Interviewer: What is the target?

Designer: A protein described as an ATP-binding sugar transporter, possibly just one domain of it.

Interviewer: The target sequence is MPLPLKKAVDSLFNRCGTIGNYQGRGVLFLLIEPDEVVGVGFVKAHTDTHFMKIRMSDAPDLAVGDTIETDAVTYRVHKEPVKDIHNLVWSVDVLCN

The starting antibody Fv is VH: QVQLQESGPGLVKPSETLSLTCTVSGFSISGFSLSWIRQPPGKGLEWIGYIFKSGSTSFHSPLKSRVTISVDTSKNQFSLKLSSVTAADTAVYYCAKGPIGYDIRSSSKSKRDYWGQGTLVTVSS VL: DIQMTQSPSSLSASVGDRVTITCRASENVGYFFAWYQQKQGKAPKLLLYAANYLADGVPSRFSGSGSGTDYTLTISSLQPEDFATYFCQHFFATPYTFGQGTKLEIK

Co-folded model of the target and the binder:
Amino acid sequence: MPLPLKKAVDSLFNRCGTIGNYQGRGVLFLLIEPDEVVGVGFVKAHTDTHFMKIRMSDAPDLAVGDTIETDAVTYRVHKEPVKDIHNLVWSVDVLCN
Amino acid sequence: QVQLQESGPGLVKPSETLSLTCTVSGFSISGFSLSWIRQPPGKGLEWIGYIFKSGSTSFHSPLKSRVTISVDTSKNQFSLKLSSVTAADTAVYYCAKGPIGYDIRSSSKSKRDYWGQGTLVTVSS
Amino acid sequence: DIQMTQSPSSLSASVGDRVTITCRASENVGYFFAWYQQKQGKAPKLLLYAANYLADGVPSRFSGSGSGTDYTLTISSLQPEDFATYFCQHFFATPYTFGQGTKLEIK
């Protein structure tokens, strides 16, 4: 199990993560703009769908229908969360309320 | 500007139910989250519970069996009910918003909290 | 449950003094930490969020430091309006407990 990867993931989320709340626990998450994933000219439908990265240690039981709350917006998990290859980070499609 | 105000009876008999409301003005409470907090006279602050934007609740464990927090969006109010009260429940009760869920890394907003003025509830025969 | 322990419980100081108050969490609470000021007869108000971020309208003589489990609040030059009780709180996981408070009194 690569210890440097976990520390690198934790450092990224601690430096760049957005603060939210998951079931009463504080979590850090990253939002990925649809254009940033595909590059210039690739625009998804104009919906409230976003791509979110969240550490599995922050939300080990993350499931469809769960919410991540902030002071401005509530994000709802839209599709089954996908683990990264190292089982450290969830990748999720979320809807904004 | 956002304002919070607690209201309810100042005197409650032992074994009865303490019932308070928190009225929000300046914003709609749709999607609004909130803490209830109390302070016995001359003592520290005790977190009672929280209602999340989703409507789900979480409570201080010793109070969990006696406490309910709810929302009435038509009246722009949150409610606290605490059953089977004793003298130990005598306190100033506050409703408060913040700083849970605040993202201080965003430069888009100033960060502050909002508290009601507090209301003293005395439990006495 | 995460316990928050403040030190000292009370403290006497003079206007112009530098004052430091500490709070220790029983486990790592990271960014999910705040300091409050409560003047006698009034509701608390937020001073600092995430250890060192000043809440809106708080004077720059207030500062904070710490992460993980050990946090400090510093008032660099005490003013008459700063005599109050100070509380820490965590927001890492429910219950969102407060410290027991530190009463700052005029010497």

Where is the site?

Designer: It spans target residues F13 to L28, running from helix into strands and loops, plus R55, D58 and E69 to T74. HC and LC mark the antibody's heavy and light chains, each numbered sequentially; other residues are the target's. Every structure and outcome here is a computed prediction, not a laboratory measurement.

Interviewer: Take HC R105F with LC Y49Q. The arginine hydrogen-bonds to the N14 and R15 backbone, and the tyrosine grazes I19.

Designer: The modelled interface deteriorates, with no dependable pose. Phenylalanine cannot donate those bonds, which may matter, but either mutation could be responsible.

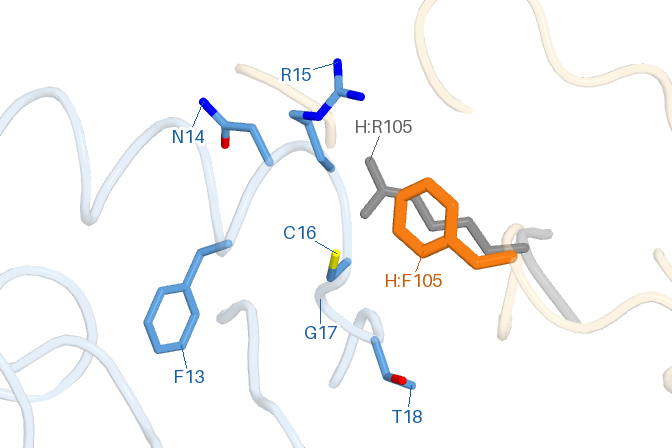
HC R105F beside target F13 to T18, with the old side chain gray, the new one orange and target residues blue. Throughout, dashed lines are the polar contacts of just the one model drawn; the text counts only contacts that most of the models share.

Interviewer: What about HC D103L with LC Y31H? The originals rest against T18 and N14, respectively.

Designer: The pair is predicted to be harmless, without displacing the incumbent, our running best. Leucine only brushes C16 to T18, while histidine still meets N14. Neither original side chain seems essential.

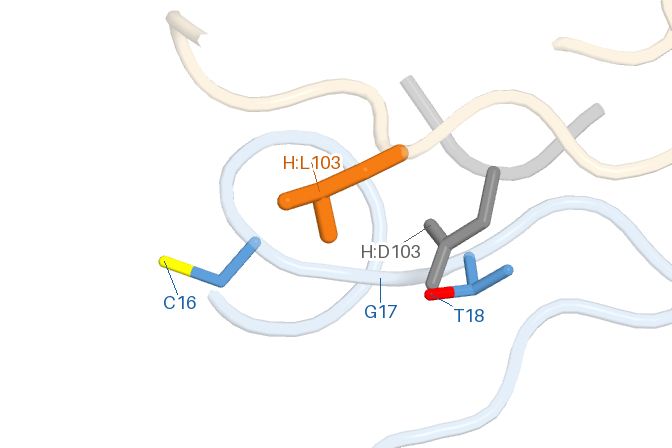
HC D103L near target C16 to T18, with the old binder overlaid on the new pose.

Interviewer: In LC F92Y/Y96G, F92 lies against R25 and pairs backbones with G26. Y96 hydrogen-bonds to N21 and the backbone of G24, which it also covers.

Designer: Computed binding goes down, and the pose is uncertain. Glycine removes both ring and hydroxyl, a plausible cause.

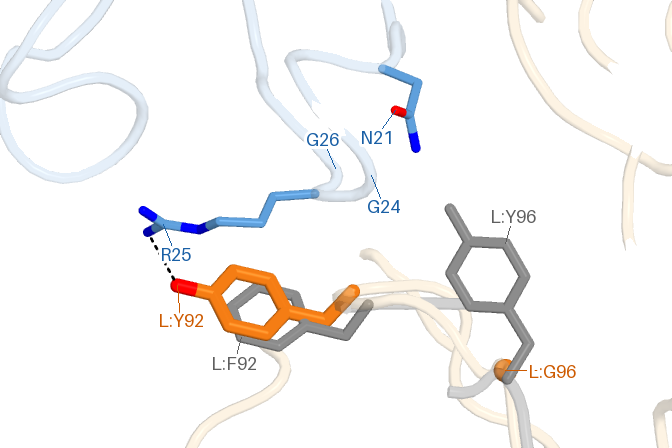
LC F92Y/Y96G with target N21 and G24 to G26.

Interviewer: And LC F91Y/Y96P, changing that same tyrosine and a phenylalanine that skims G26?

Designer: Predicted affinity is much lower, with no reliable placement. Proline forfeits the tyrosine's bonds and might distort CDR-L3, though LC F91Y could contribute.

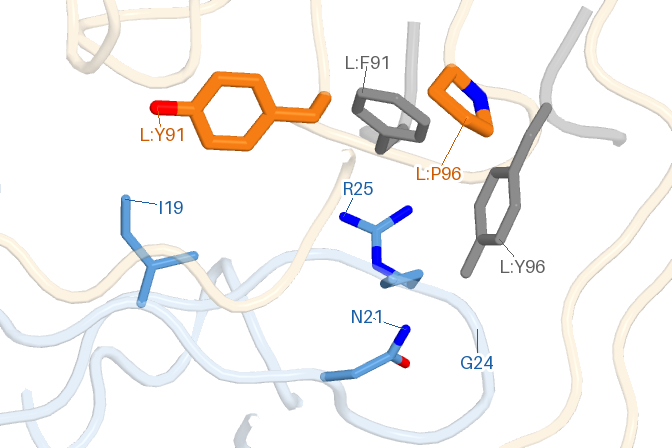
LC F91Y/Y96P with target I19, N21, G24 and R25.

Interviewer: Consider HC F52Y with LC A93E. The ring contacts N21, G24 and E69; the alanine lightly touches G24 and R25.

Designer: This combination is predicted to be harmful. Without a trustworthy pose, the contacts cannot say why.

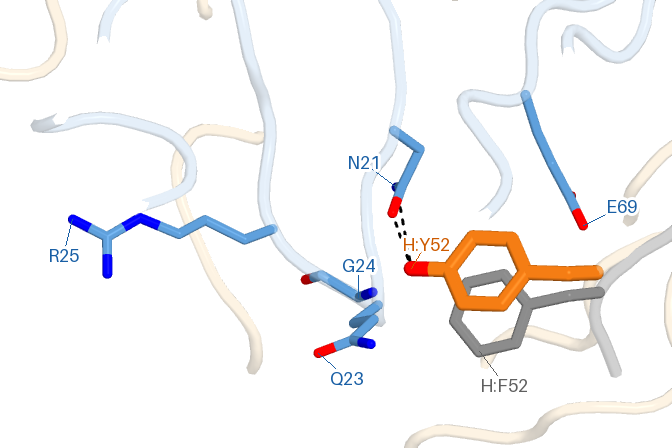
HC F52Y near target N21, Q23 to R25 and E69.

Interviewer: LC F92M/Y96F changes the residues facing R25 and G26, and N21 and G24. How does it fare?

Designer: The modelled interface deteriorates and its arrangement is unresolved. Every replacement of LC Y96 so far lacks the hydroxyl, suggesting its hydrogen bonds matter, although each has a companion mutation.

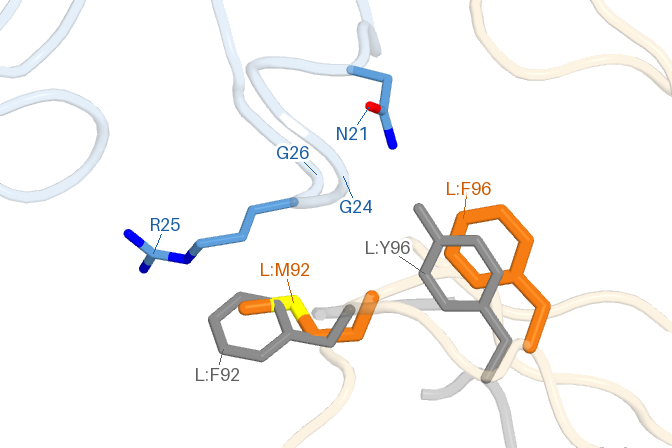
LC F92M/Y96F with target N21 and G24 to G26.

Interviewer: Suppose HC R105Q replaces the donor to the N14 and R15 backbone, and LC Y31F the ring on N14?

Designer: Computed binding holds level, so the incumbent stays. Glutamine still bonds to the R15 backbone and lies against R15 and C16; phenylalanine reaches N14 and L28. The positive charge appears dispensable.

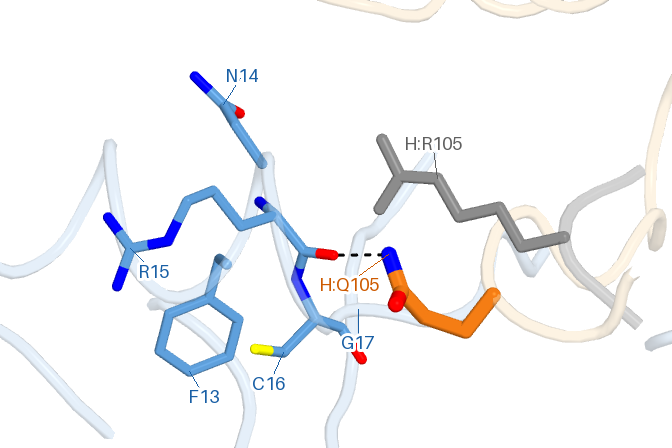
HC R105Q beside target F13 to G17.

Interviewer: How about HC K53R with LC Y49F? The lysine lies along E69 to D71, hydrogen-bonding there, and the tyrosine grazes I19.

Designer: Predicted affinity is about the same, and neither is kept. Arginine shifts to A72 and V73, bonding to T74 and the A72 and N97 backbone. New contacts probably offset lost ones. Phenylalanine still grazes I19.

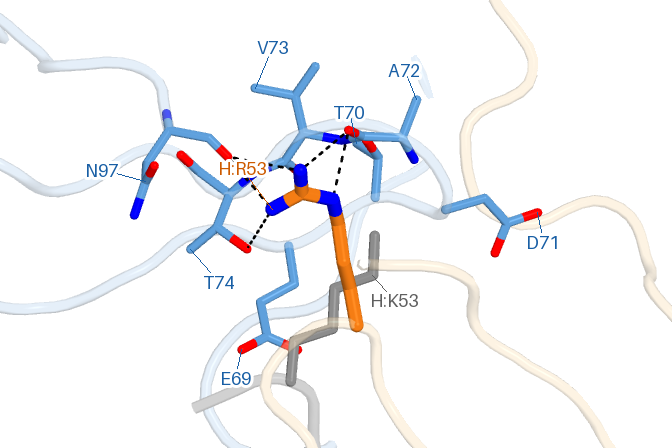
HC K53R with target E69 to T74 and N97.

Interviewer: Then HC I104L with LC F92R? The isoleucine has no consistent contact; the phenylalanine leans on R25 and pairs backbones with G26.

Designer: Computed binding goes up sharply, making this variant the incumbent. Arginine keeps the pairing, adds a bond to the G26 backbone and forms a salt bridge with D58. Those gains likely outweigh repulsion from nearby R25 and R55. Leucine has no persistent contact, though its share isn't isolated.

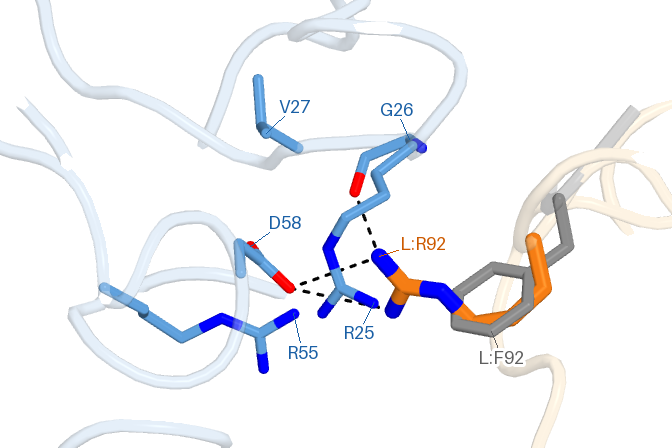
LC F92R with target R25 to V27, R55 and D58.

Interviewer: What of HC K109H with LC R92H? The lysine makes no stable contact, while the arginine holds G26 and D58.

Designer: Predicted affinity is lower. Histidine retains only the backbone pairing, and HC 109 remains disengaged. CDR-H3 gains backbone bonds to G17 and I19, apparently too little to offset the missing salt bridge.

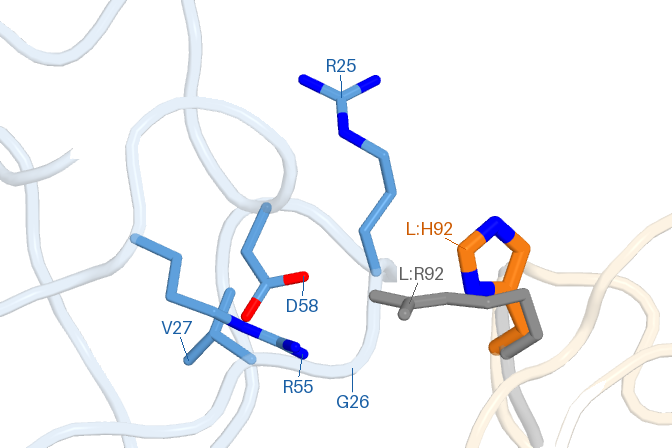
LC R92H with target R25 to V27, R55 and D58.

Interviewer: In HC G101S/R105Y, the glycine brushes I19, G20, T70 and D71, and the arginine now bonds to the G17 backbone.

Designer: The modelled interface is no better or worse, leaving the incumbent in place. Serine meets T70 and bonds to the D71 backbone; tyrosine rests on C16. So HC 105 can apparently accept a ring, at least in this setting.

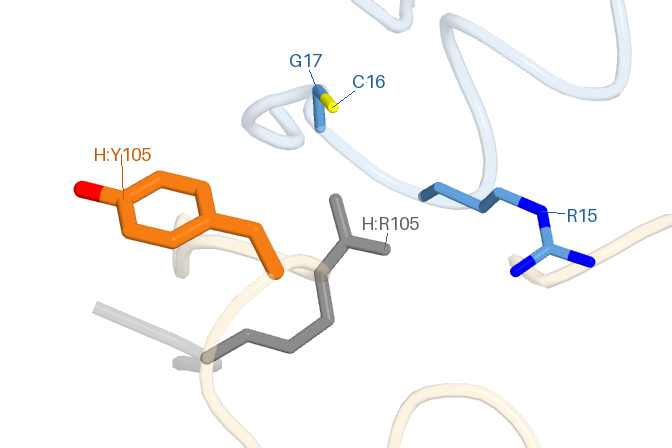
HC R105Y near target R15 to G17, with the old binder overlaid on the new pose.

Interviewer: And HC K109L with LC R92G, again replacing the unengaged lysine and the partner of G26 and D58?

Designer: Computed binding goes down steeply. Leucine finds no lasting contact. Glycine preserves the backbone pairing but loses the salt bridge and extra hydrogen bond, and may loosen the loop. That points to the arginine's side chain, although HC 109 changes too.

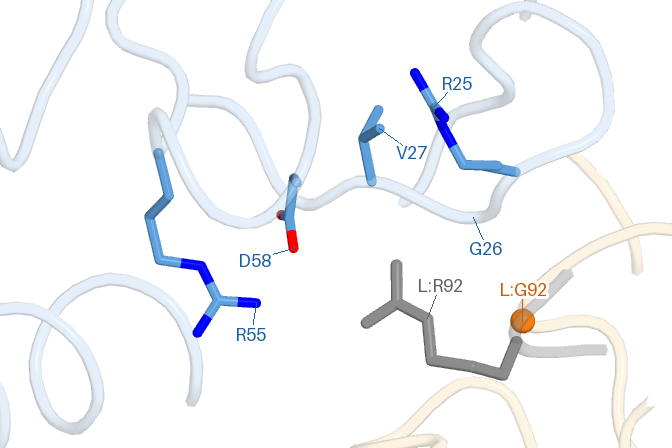
LC R92G with target R25 to V27, R55 and D58.

Interviewer: Take HC S54Y with LC F32E. The serine's backbone bonds to E69; the phenylalanine covers I19, G26 and V27.

Designer: Together they are predicted to be very harmful, and no credible pose emerges. Glutamate probably suits that nonpolar patch poorly, though the bulky tyrosine may also interfere.

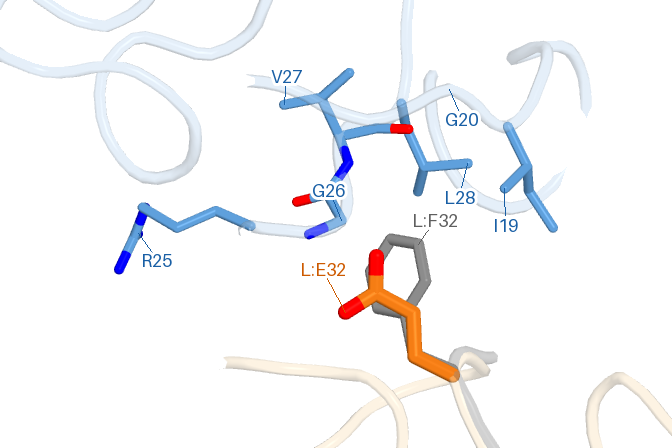
LC F32E near target I19, G20 and R25 to L28, with the variant overlaid on the earlier design's pose.

Interviewer: What happens with HC F52Y/Y102D, whose original rings sit on G24 and D71?

Designer: The modelled interface deteriorates. The new tyrosine contacts N21 and E69, while aspartate lands near D71, suggesting charge repulsion. Still, both variants containing HC F52Y lose ground, so it remains suspect.

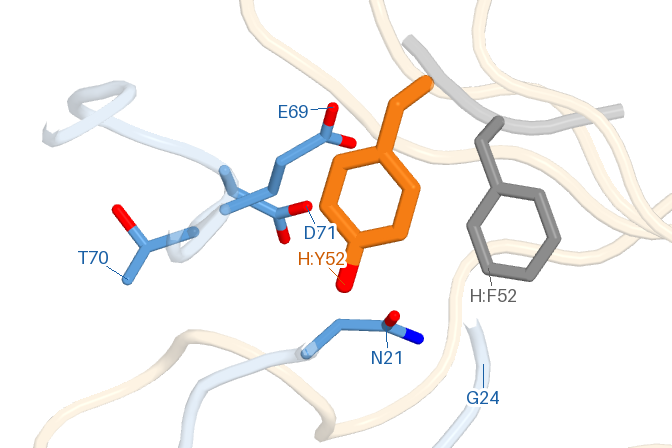
HC F52Y with target N21, G24 and E69 to D71.

Interviewer: And HC I100N/Y102V? The isoleucine just reaches N21, and the tyrosine lies against D71.

Designer: The pair is predicted to be helpful and becomes the incumbent. Asparagine bonds to the E69 backbone, and its own backbone bonds to D71. Valine and neighbouring HC G101 pair backbones with I19. A polar residue and a smaller side chain may let CDR-H3 settle along the target's strand, though their contributions can't be separated.

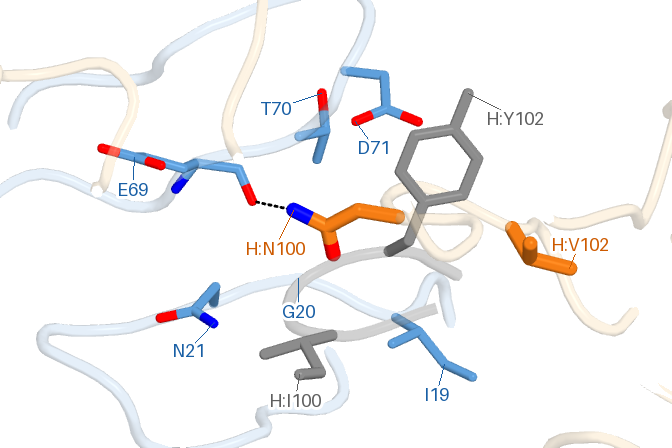
HC I100N/Y102V with target I19 to N21 and E69 to D71, the old binder overlaid on the new pose.

Interviewer: How about HC S33Q with LC G30E, where neither original keeps regular contact?

Designer: Predicted affinity is lower. Glutamine grazes D71. Glutamate forms a salt bridge with R55 but approaches D10 and D58, and several contacts elsewhere disappear, including HC L104 on L28. Repulsion plausibly outweighs the bridge.

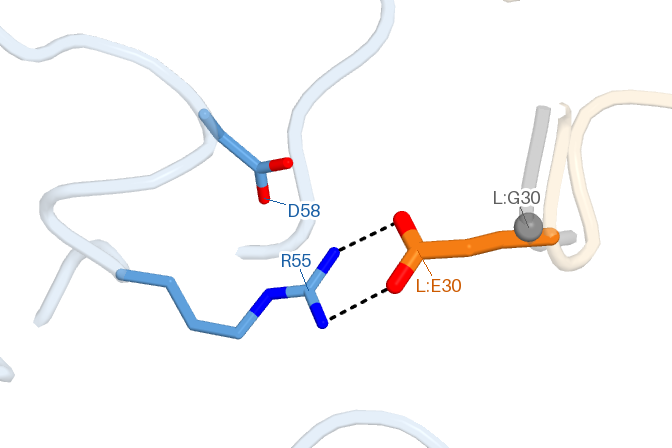
LC G30E with target R55 and D58.

Interviewer: Which design comes out best overall?

Designer: The one carrying HC I100N/Y102V/I104L and LC F92R, with a confidently modelled interface and much higher predicted affinity than the start.

Its sequence is VH: QVQLQESGPGLVKPSETLSLTCTVSGFSISGFSLSWIRQPPGKGLEWIGYIFKSGSTSFHSPLKSRVTISVDTSKNQFSLKLSSVTAADTAVYYCAKGPNGVDLRSSSKSKRDYWGQGTLVTVSS VL: DIQMTQSPSSLSASVGDRVTITCRASENVGYFFAWYQQKQGKAPKLLLYAANYLADGVPSRFSGSGSGTDYTLTISSLQPEDFATYFCQHFRATPYTFGQGTKLEIK

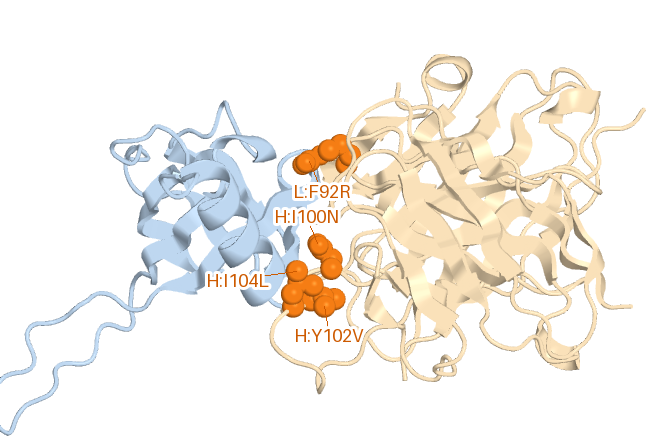
The final complex, target pale blue and binder pale orange, with side chains differing from the start as orange spheres.

Interviewer: What does this target want from a binder?

Designer: The predictions favor arginine at LC 92 reaching D58 and G26, tyrosine at LC 96 bonding to N21 and G24, and a nonpolar ring at LC 32 over G26 and V27. They favor CDR-H3 pairing backbones with G17 and I19, with polar asparagine at HC 100, compact valine at HC 102 and leucine at HC 104, which in the final model nestles against N14, G17, I19 and L28. HC F52 and K53 support the contact around E69, and HC K97 forms a salt bridge with D71. LC 31 and HC 103 and 105 appear more tolerant.

Because the mutations come in pairs, individual blame is tentative. Even so, the predictions argue against replacing LC R92 or Y96, putting tyrosine at HC 52, and placing acidic side chains near D58, D71 or the nonpolar patch around V27.